Q: What surface does this nanobody cover on its target, a DUF86 domain-containing protein from Gammaproteobacteria?

Target: MTDRVLQAKAEALQRCLARIRATCPATAEALSRDIDAQDIVSVNLIRAVQLAVDMASHATVAEGVPPPTTMAESFDRLADAGRIEPDLARRLRSAVGFRNLAVHAYDRMDWAVVHALATTRLGDLEALARALLVPPTPRAPSRR

Starting nanobody: EVQLVESGGGLVQAGGSLRLSCVASGIASLSDFLAWYRQPPGNERDWVATIVGGKEDYADSVKGRFTVSRDNAKNTLYLQMNSLEPEDTATYYCWDYDLNIWGQGTLVTVSS

Here is the predicted structure of the unmutated complex.
């Protein structure tokens, strides 16, 4: 059930982004001093990136290609298939790198980076969701 | 292999100015997510300024005195540092987030 799964994940993604936009302070210094904003922004950013990875992985399976071996490989496969631009795939790979660092080393979080991602890179996640909710263009099948 | 190279550091009197530069080696282009950090002697690396897609942000300690900018034609990131104080003494590093690479650093010493 590819469309239902992708739609549910896209809706969850939008809720994460809305919470980030509603909460993120205007500057990195303000975020660095506001523990509540730190918690809300970081958790929702981590969740949003994970949802994007899940959507990408789901989309590659639905296209009948071999499953990716890493979280970031799904974006490369989508770019190779023409579903997203190569530059978007690269920025989404960077988002996975951030998510991995945040999950494994959150006590050393760089709030300047978190703030920059929260204020300038959420559109990348939206662009991925929009791209995947449009069905791929089918090739003409062979008929008997 | 891609490296970032900072330049423009040196010794300057308090109240003076310096402009730091950062370039990518070879044919690599800097991304649109760039930052300056500094490491004072004996201390950890601190964030100074970020420029992402033309949007600038600054640490409170440098706001109003430092300006980050990018010249896309020269593939160069700049940090203009005015009204320097002895507390600005540090090794300054540039960082490209999407490439995940750091420069080697350039030393700035501000004397009283």
């Amino acid at each position: 059930m590819t469309d239902r799964v992708l739609q549910a994940k896209a809706e969850a993604l939008q809720r994460c982004l809305a919470r980030i936009r509603a909460t993120c302070p205007a500057t990195a210094e303000a975020l660095s001093r506001d523990i509540d904003a730190q918690d809300i922004v970081s958790v929702n950013l981590i969740r949003a990136v994970q949802l994007a990875v899940d959507m990408a992985s789901h989309a590659t399976v639905a296209e009948g290609v071999p499953p990716p071996t890493t979280m970031a490989e799904s974006f490369d496969r989508l770019a190779d298939a023409g579903r997203i631009e190569p530059d978007l795939a690269r920025r989404l790979r960077s988002a996975v790198g951030f998510r991995n660092l945040a999950v494994h080393a959150y006590d050393r979080m760089d709030w300047a980076v978190v703030h920059a991602l929260a204020t300038t890179r959420l559109g990348d996640l939206e662009a991925l969701a929009r791209a995947l909710l449009v069905p791929p263009t089918p090739r003409a099948p062979s008929r008997r | 292999e891609v490296q970032l190279v900072e330049s423009g550091g040196g010794l300057v009197q308090a109240g003076g100015s310096l402009r730091l530069s950062c370039v990518a080696s070879g044919i690599a282009s800097l991304s649109d997510f760039l930052a300056w950090y500094r490491q004072p002697p004996g201390n950890e690396r601190d964030w100074v300024a970020t420029i992402v897609g033309g949007k600038e942000d600054y640490a409170d300690s440098v706001k109003g005195r430092f300006t980050v900018s990018r010249d896309n034609a020269k593939n160069t990131l700049y940090l203009q540092m005015n009204s320097l104080e002895p507390e600005d003494t540090a090794t300054y590093y540039c960082w490209d987030y999407d490439l995940n690479i750091w420069g080697q650093g350039t030393l700035v010493t501000v004397s009283s």

A: It covers a mostly helical patch, with the target's Val113, Ala116 and Leu117 forming a hydrophobic center beside polar Ser94, Asp110 and Arg121. Numbering is sequential along each chain, not an antibody scheme. All structures and binding effects here come from computation rather than measurement.

Q: What does D57R/Y58M/Y97R do to the starting design?

A: Predicted affinity decreases sharply. Originally, the binder's Asp57 hydrogen-bonds to the target's Ala28 backbone, Tyr58 grazes target Glu29, and Tyr97 lies against target Ser94, Val113 and Leu117. The mutant has no reliable pose, and the substitutions cannot be judged separately.

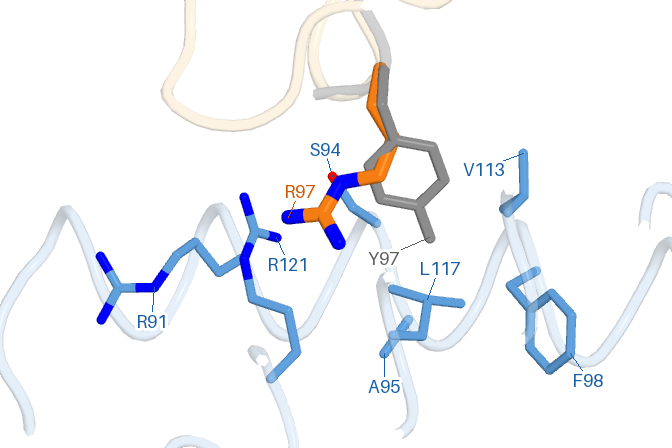
Y97R overlaid on the earlier pose near target Ser94, Val113 and Leu117, with the old side chain gray, the new one orange and target residues blue. In every panel, a dashed line is a polar contact in that particular model; the text goes by what most predictions agree on, which may be fewer bonds.

Q: And F33I/Y58K/D98E?

A: This mutant is predicted to bind far more weakly. Phe33 in CDR1 normally rests on the target's Val113, Ala116, Leu117 and Arg121, while Asp98 in CDR3 hydrogen-bonds to target Ser94 and forms a salt bridge with Arg121. Losing the ring or lengthening the acid could disturb these contacts, but the new pose is uncertain.

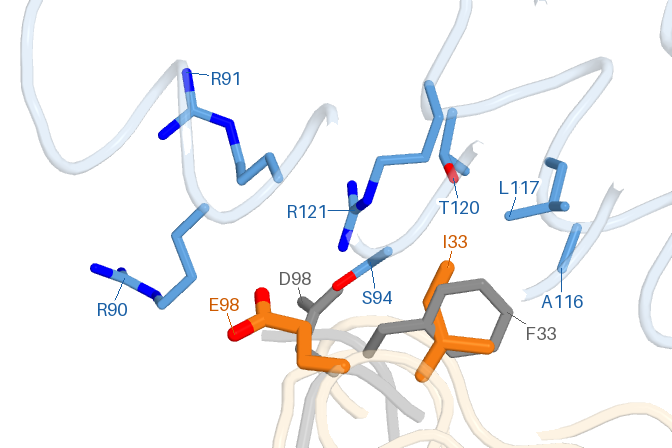
F33I and D98E with target Ser94, Ala116, Leu117 and Arg121.

Q: What about F33Y alone?

A: It is predicted to destabilize the complex severely, leaving no trustworthy pose. Tyrosine adds only a hydroxyl, which may lack room or a hydrogen-bonding partner on this largely nonpolar patch.

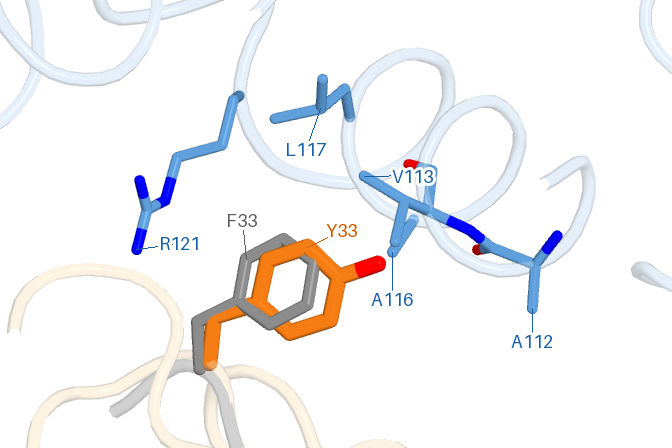
F33Y overlaid on the earlier pose near target Val113, Ala116 and Leu117.

Q: How does D32N/F33W/Y58I fare?

A: Predicted affinity drops steeply, and the binding arrangement is unresolved. Asparagine removes the charge that pairs the binder's Asp32 with target Arg121, and tryptophan may crowd the space Phe33 fills. Any of the substitutions could contribute.

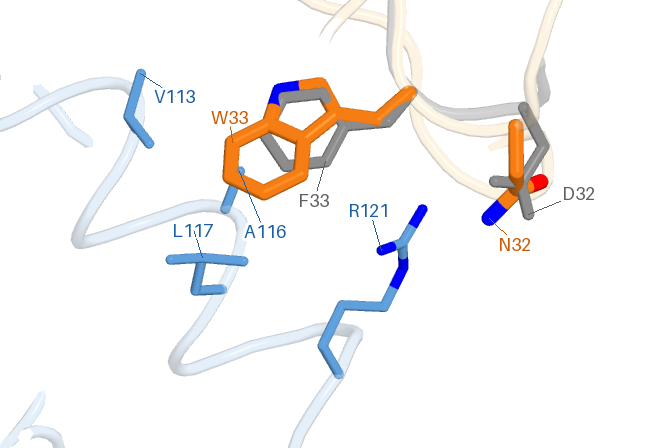
F33W and D32N overlaid on the earlier pose near target Leu117 and Arg121.

Q: What happens with Y97R by itself?

A: Much weaker binding is predicted, with no dependable pose. Tyr97 in CDR3 hydrogen-bonds to the target's Ser94 backbone and covers Val113 and Leu117. A flexible, positive side chain probably suits that hydrophobic surface poorly, especially near target Arg121.

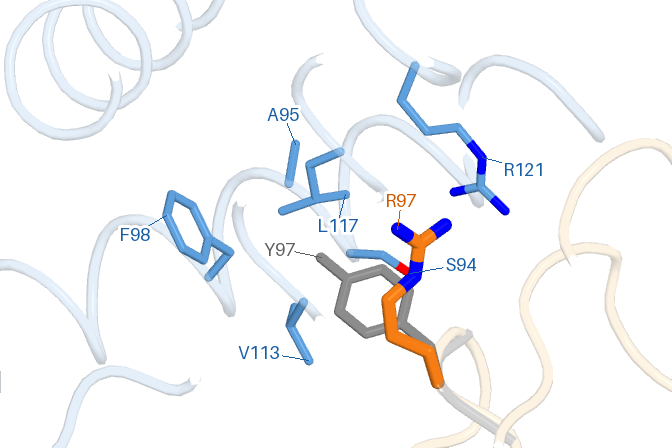
Y97R overlaid on the earlier pose near target Val113, Leu117 and Arg121.

Q: And V52F, in CDR2?

A: It is predicted to strongly destabilize the complex. The binder's Val52 sits against target Thr120, where a phenyl ring may be too bulky, though the mutant's contacts cannot be established.

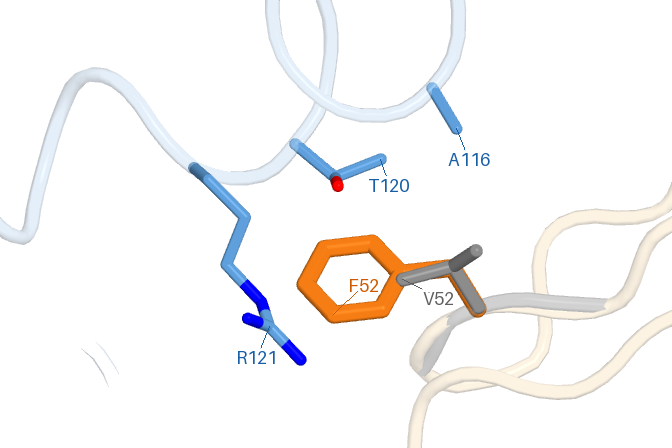
V52F overlaid on the earlier pose near target Ala116, Thr120 and Arg121.

Q: What is the effect of D57G/A59F/Y97F?

A: Predicted affinity decreases greatly, and no convincing pose emerges. The binder loses the Asp57 side chain that bonds to target Ala28, gains bulk where Ala59 brushes target Glu29, and loses the Tyr97 hydroxyl. Their separate effects are unknown from this mutant.

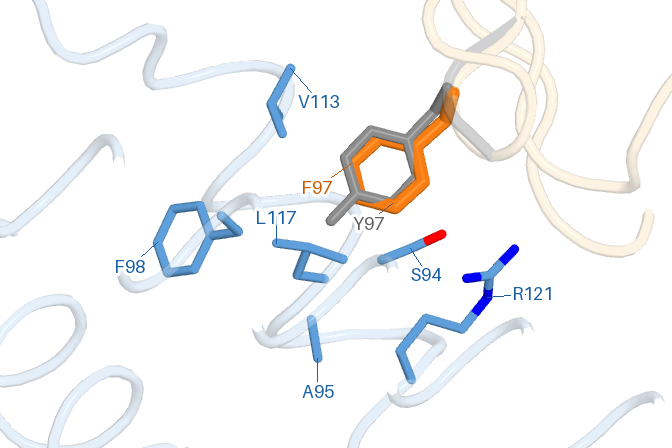
Y97F overlaid on the earlier pose near target Ser94, Phe98 and Leu117.

Q: How about F33L?

A: The nanobody is predicted to bind much more weakly, and its placement is uncertain. Leucine is hydrophobic too, so the flat shape of Phe33 across target Val113, Ala116 and Leu117 seems to matter.

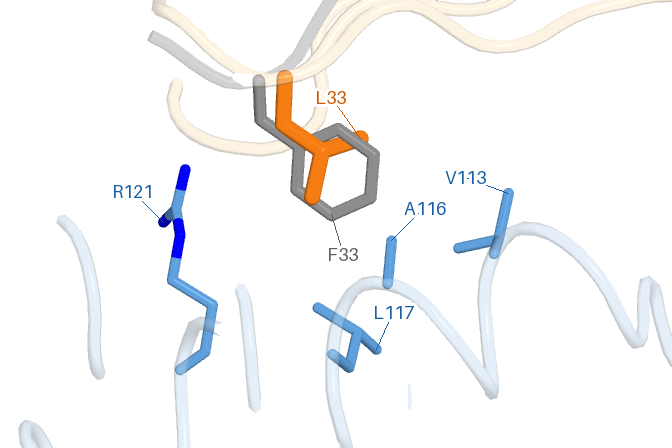
F33L with target Val113, Ala116, Leu117 and Arg121.

Q: What does Y97P do?

A: It is predicted to destabilize the complex badly, with no credible pose. Proline removes the ring covering target Val113 and Leu117 and may also distort CDR3.

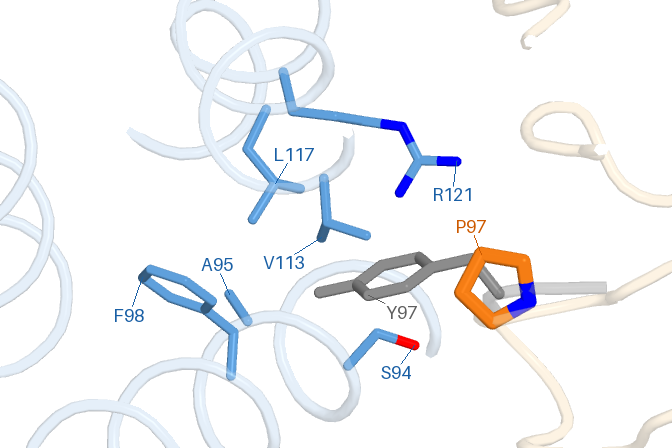
Y97P overlaid on the earlier pose near target Ser94, Val113 and Leu117.

Q: And V52Q?

A: Predicted affinity falls a long way, and the pose is again unreliable. Glutamine is longer and more polar than valine. Together with V52F, this suggests that the spot against target Thr120 favors a compact side chain.

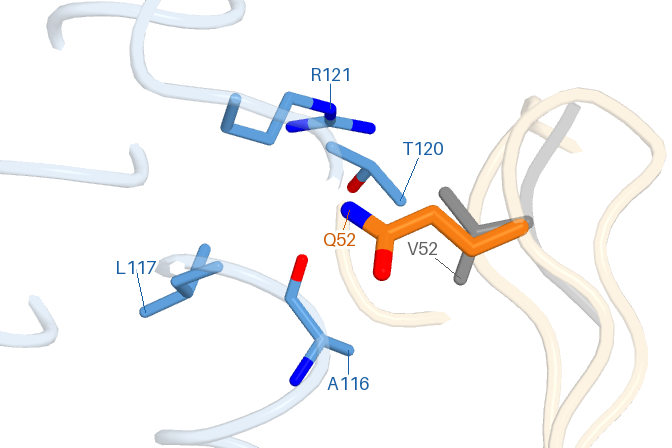
V52Q overlaid on the earlier pose near target Ala116 and Thr120.

Q: Where does Y97T lead?

A: To far weaker predicted binding, without a settled pose. Threonine retains a hydroxyl but is probably too short to span target Ser94, Val113 and Leu117 as tyrosine does.

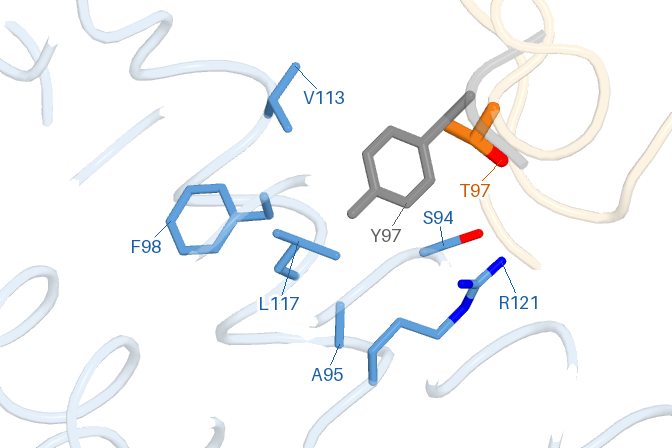
Y97T overlaid on the earlier pose near target Ser94, Val113 and Leu117.

Q: What about S31D/F33L/Y97F?

A: Predicted affinity decreases, so the starting sequence remains the working design. The binder's Asp31 gains a salt bridge to target Arg90, where serine had no lasting contact. Phe97 loses the hydrogen bond to target Ser94 but reaches target Phe98. Leu33 keeps target Ala116 and Arg121 while losing Val113 and Leu117, which may outweigh the gains.

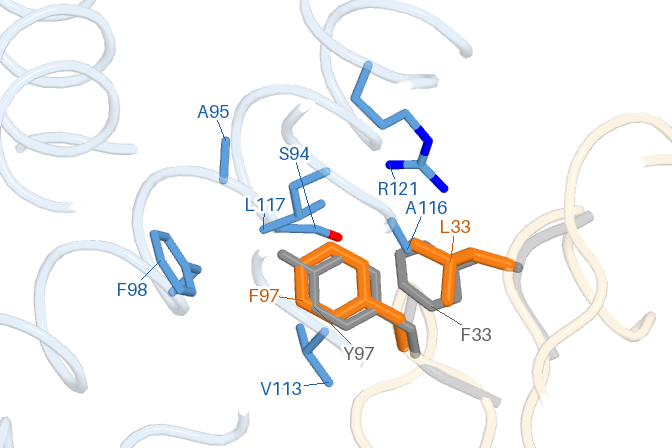
Y97F and F33L with target Phe98, Val113, Ala116 and Leu117.

Q: And Y97F on its own?

A: It is predicted to stabilize the complex and becomes the working design. The hydrogen bond to the target's Ser94 backbone goes, but the ring still covers Ser94, Val113 and Leu117 and now meets target Phe98. The backbone of the binder's Asp60 also gains a hydrogen bond to target Glu29. The ring appears to matter more than the hydroxyl, and the losses in earlier mutants containing Y97F probably involve the accompanying substitutions.

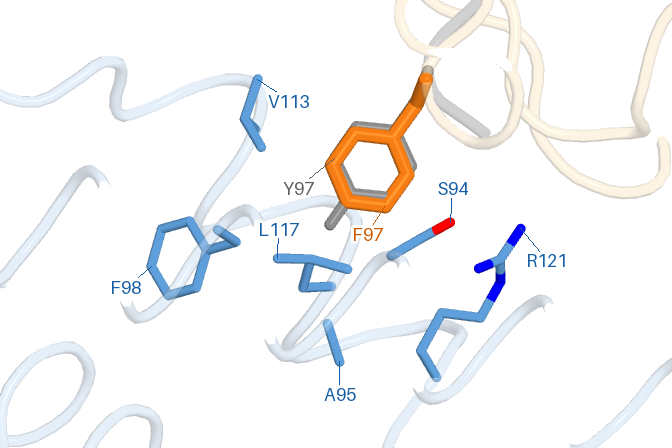
Y97F with target Ser94, Phe98, Val113 and Leu117.

Q: What does A28L in the binder's CDR1 do?

A: Predicted affinity is essentially unchanged, and the substitution is not kept. Neither alanine nor leucine makes lasting contact with the target there.

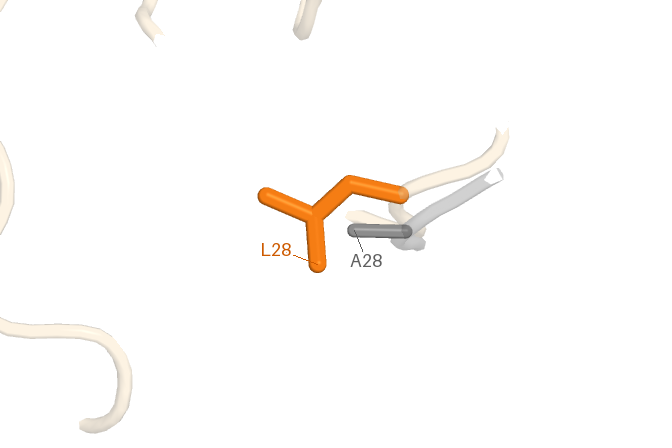
A28L, with no target residue close enough to be drawn.

Q: And A28L/G54D/L99N?

A: This mutant is predicted to bind more tightly, and all three substitutions join Y97F in the working design. The binder's positions 28 and 54 make no persistent target contact before or after, and Asn99 only brushes target Arg90, which leucine did not steadily reach. These contacts do not explain the gain. A28L was neutral alone, but the others are never separated.

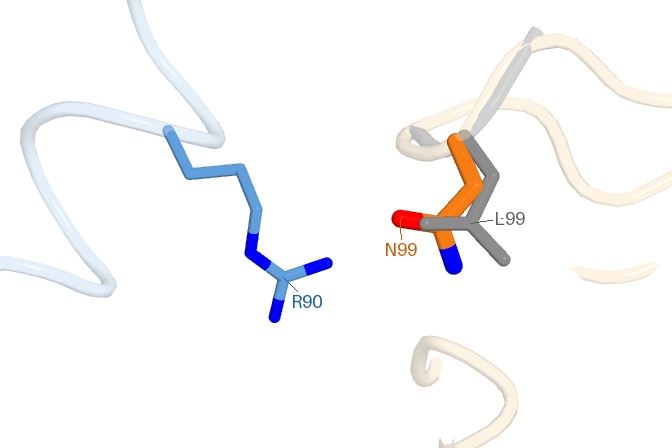
L99N with target Arg90.

Q: How does K55V/D57H/A59Y compare?

A: It is predicted to destabilize the complex greatly, leaving the pose undetermined. In the working design's CDR2, Lys55 grazes target Thr119 and Thr120, Asp57 bonds to the target's Ala28 backbone, and Ala59 skims target Glu29. Losing that bond or crowding this edge with rings could be responsible.

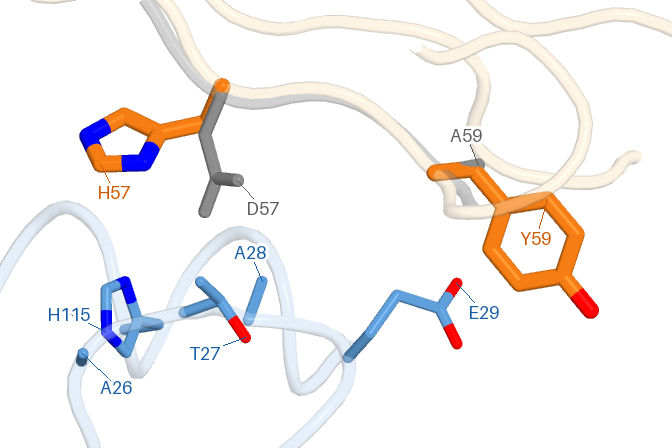
D57H and A59Y overlaid on the earlier pose near target Ala28, Glu29 and His115.

Q: And S31V/D57E/A59G?

A: Predicted affinity decreases, so none is carried forward. The binder's Val31 leans on target Arg90, which serine only grazed, and Gly59 still skims target Glu29. Glu57 keeps the bond to the target's Ala28 backbone, adds one to His115, and presses against Thr27 and Ala28. However, the binder's Asp98 loses its backbone hydrogen bond to target Ser94, so the new contacts may come at a cost elsewhere.

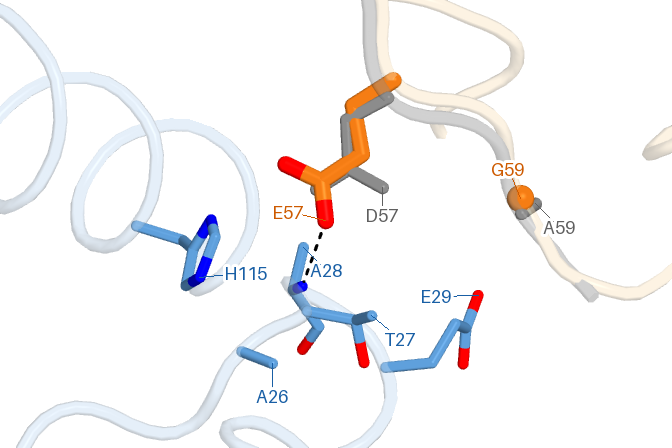
D57E and A59G with target Thr27, Ala28, Glu29 and His115.

Q: Which design is best overall?

A: The one carrying A28L/G54D/Y97F/L99N, which is predicted to bind far more tightly than the start and has a confidently modelled interface.

Final nanobody: EVQLVESGGGLVQAGGSLRLSCVASGILSLSDFLAWYRQPPGNERDWVATIVGDKEDYADSVKGRFTVSRDNAKNTLYLQMNSLEPEDTATYYCWDFDNNIWGQGTLVTVSS

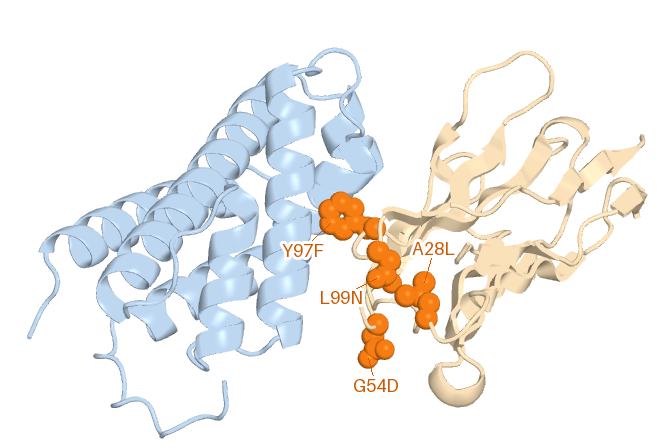
The final complex, with the target pale blue, the binder pale orange and side chains that differ from the start as orange spheres.

Q: What does this target want from a binder?

A: The predictions favor phenylalanine at binder positions 33 and 97, covering the target's Val113 and Leu117 alongside the binder's Trp95, with compact Val52 against target Thr120. Around this center, they retain the binder's Asp98 for target Ser94 and Arg121, and Asp57 for the target's Ala28 backbone. The framework contributes too, although it was never varied: Tyr37 bonds to target Asp110, Trp47 rests on target Ala28 and Ala112, and Asp60 pairs with target Arg33 despite the like charge of nearby Glu29.

They disfavor tyrosine or leucine at binder position 33, longer or bulkier side chains at 52, and nonaromatic ones at 97. Every mutant altering Asp57 also has lower predicted affinity, though always with other substitutions present. Extra contacts at the rim do not reliably raise predicted affinity when central ones are lost.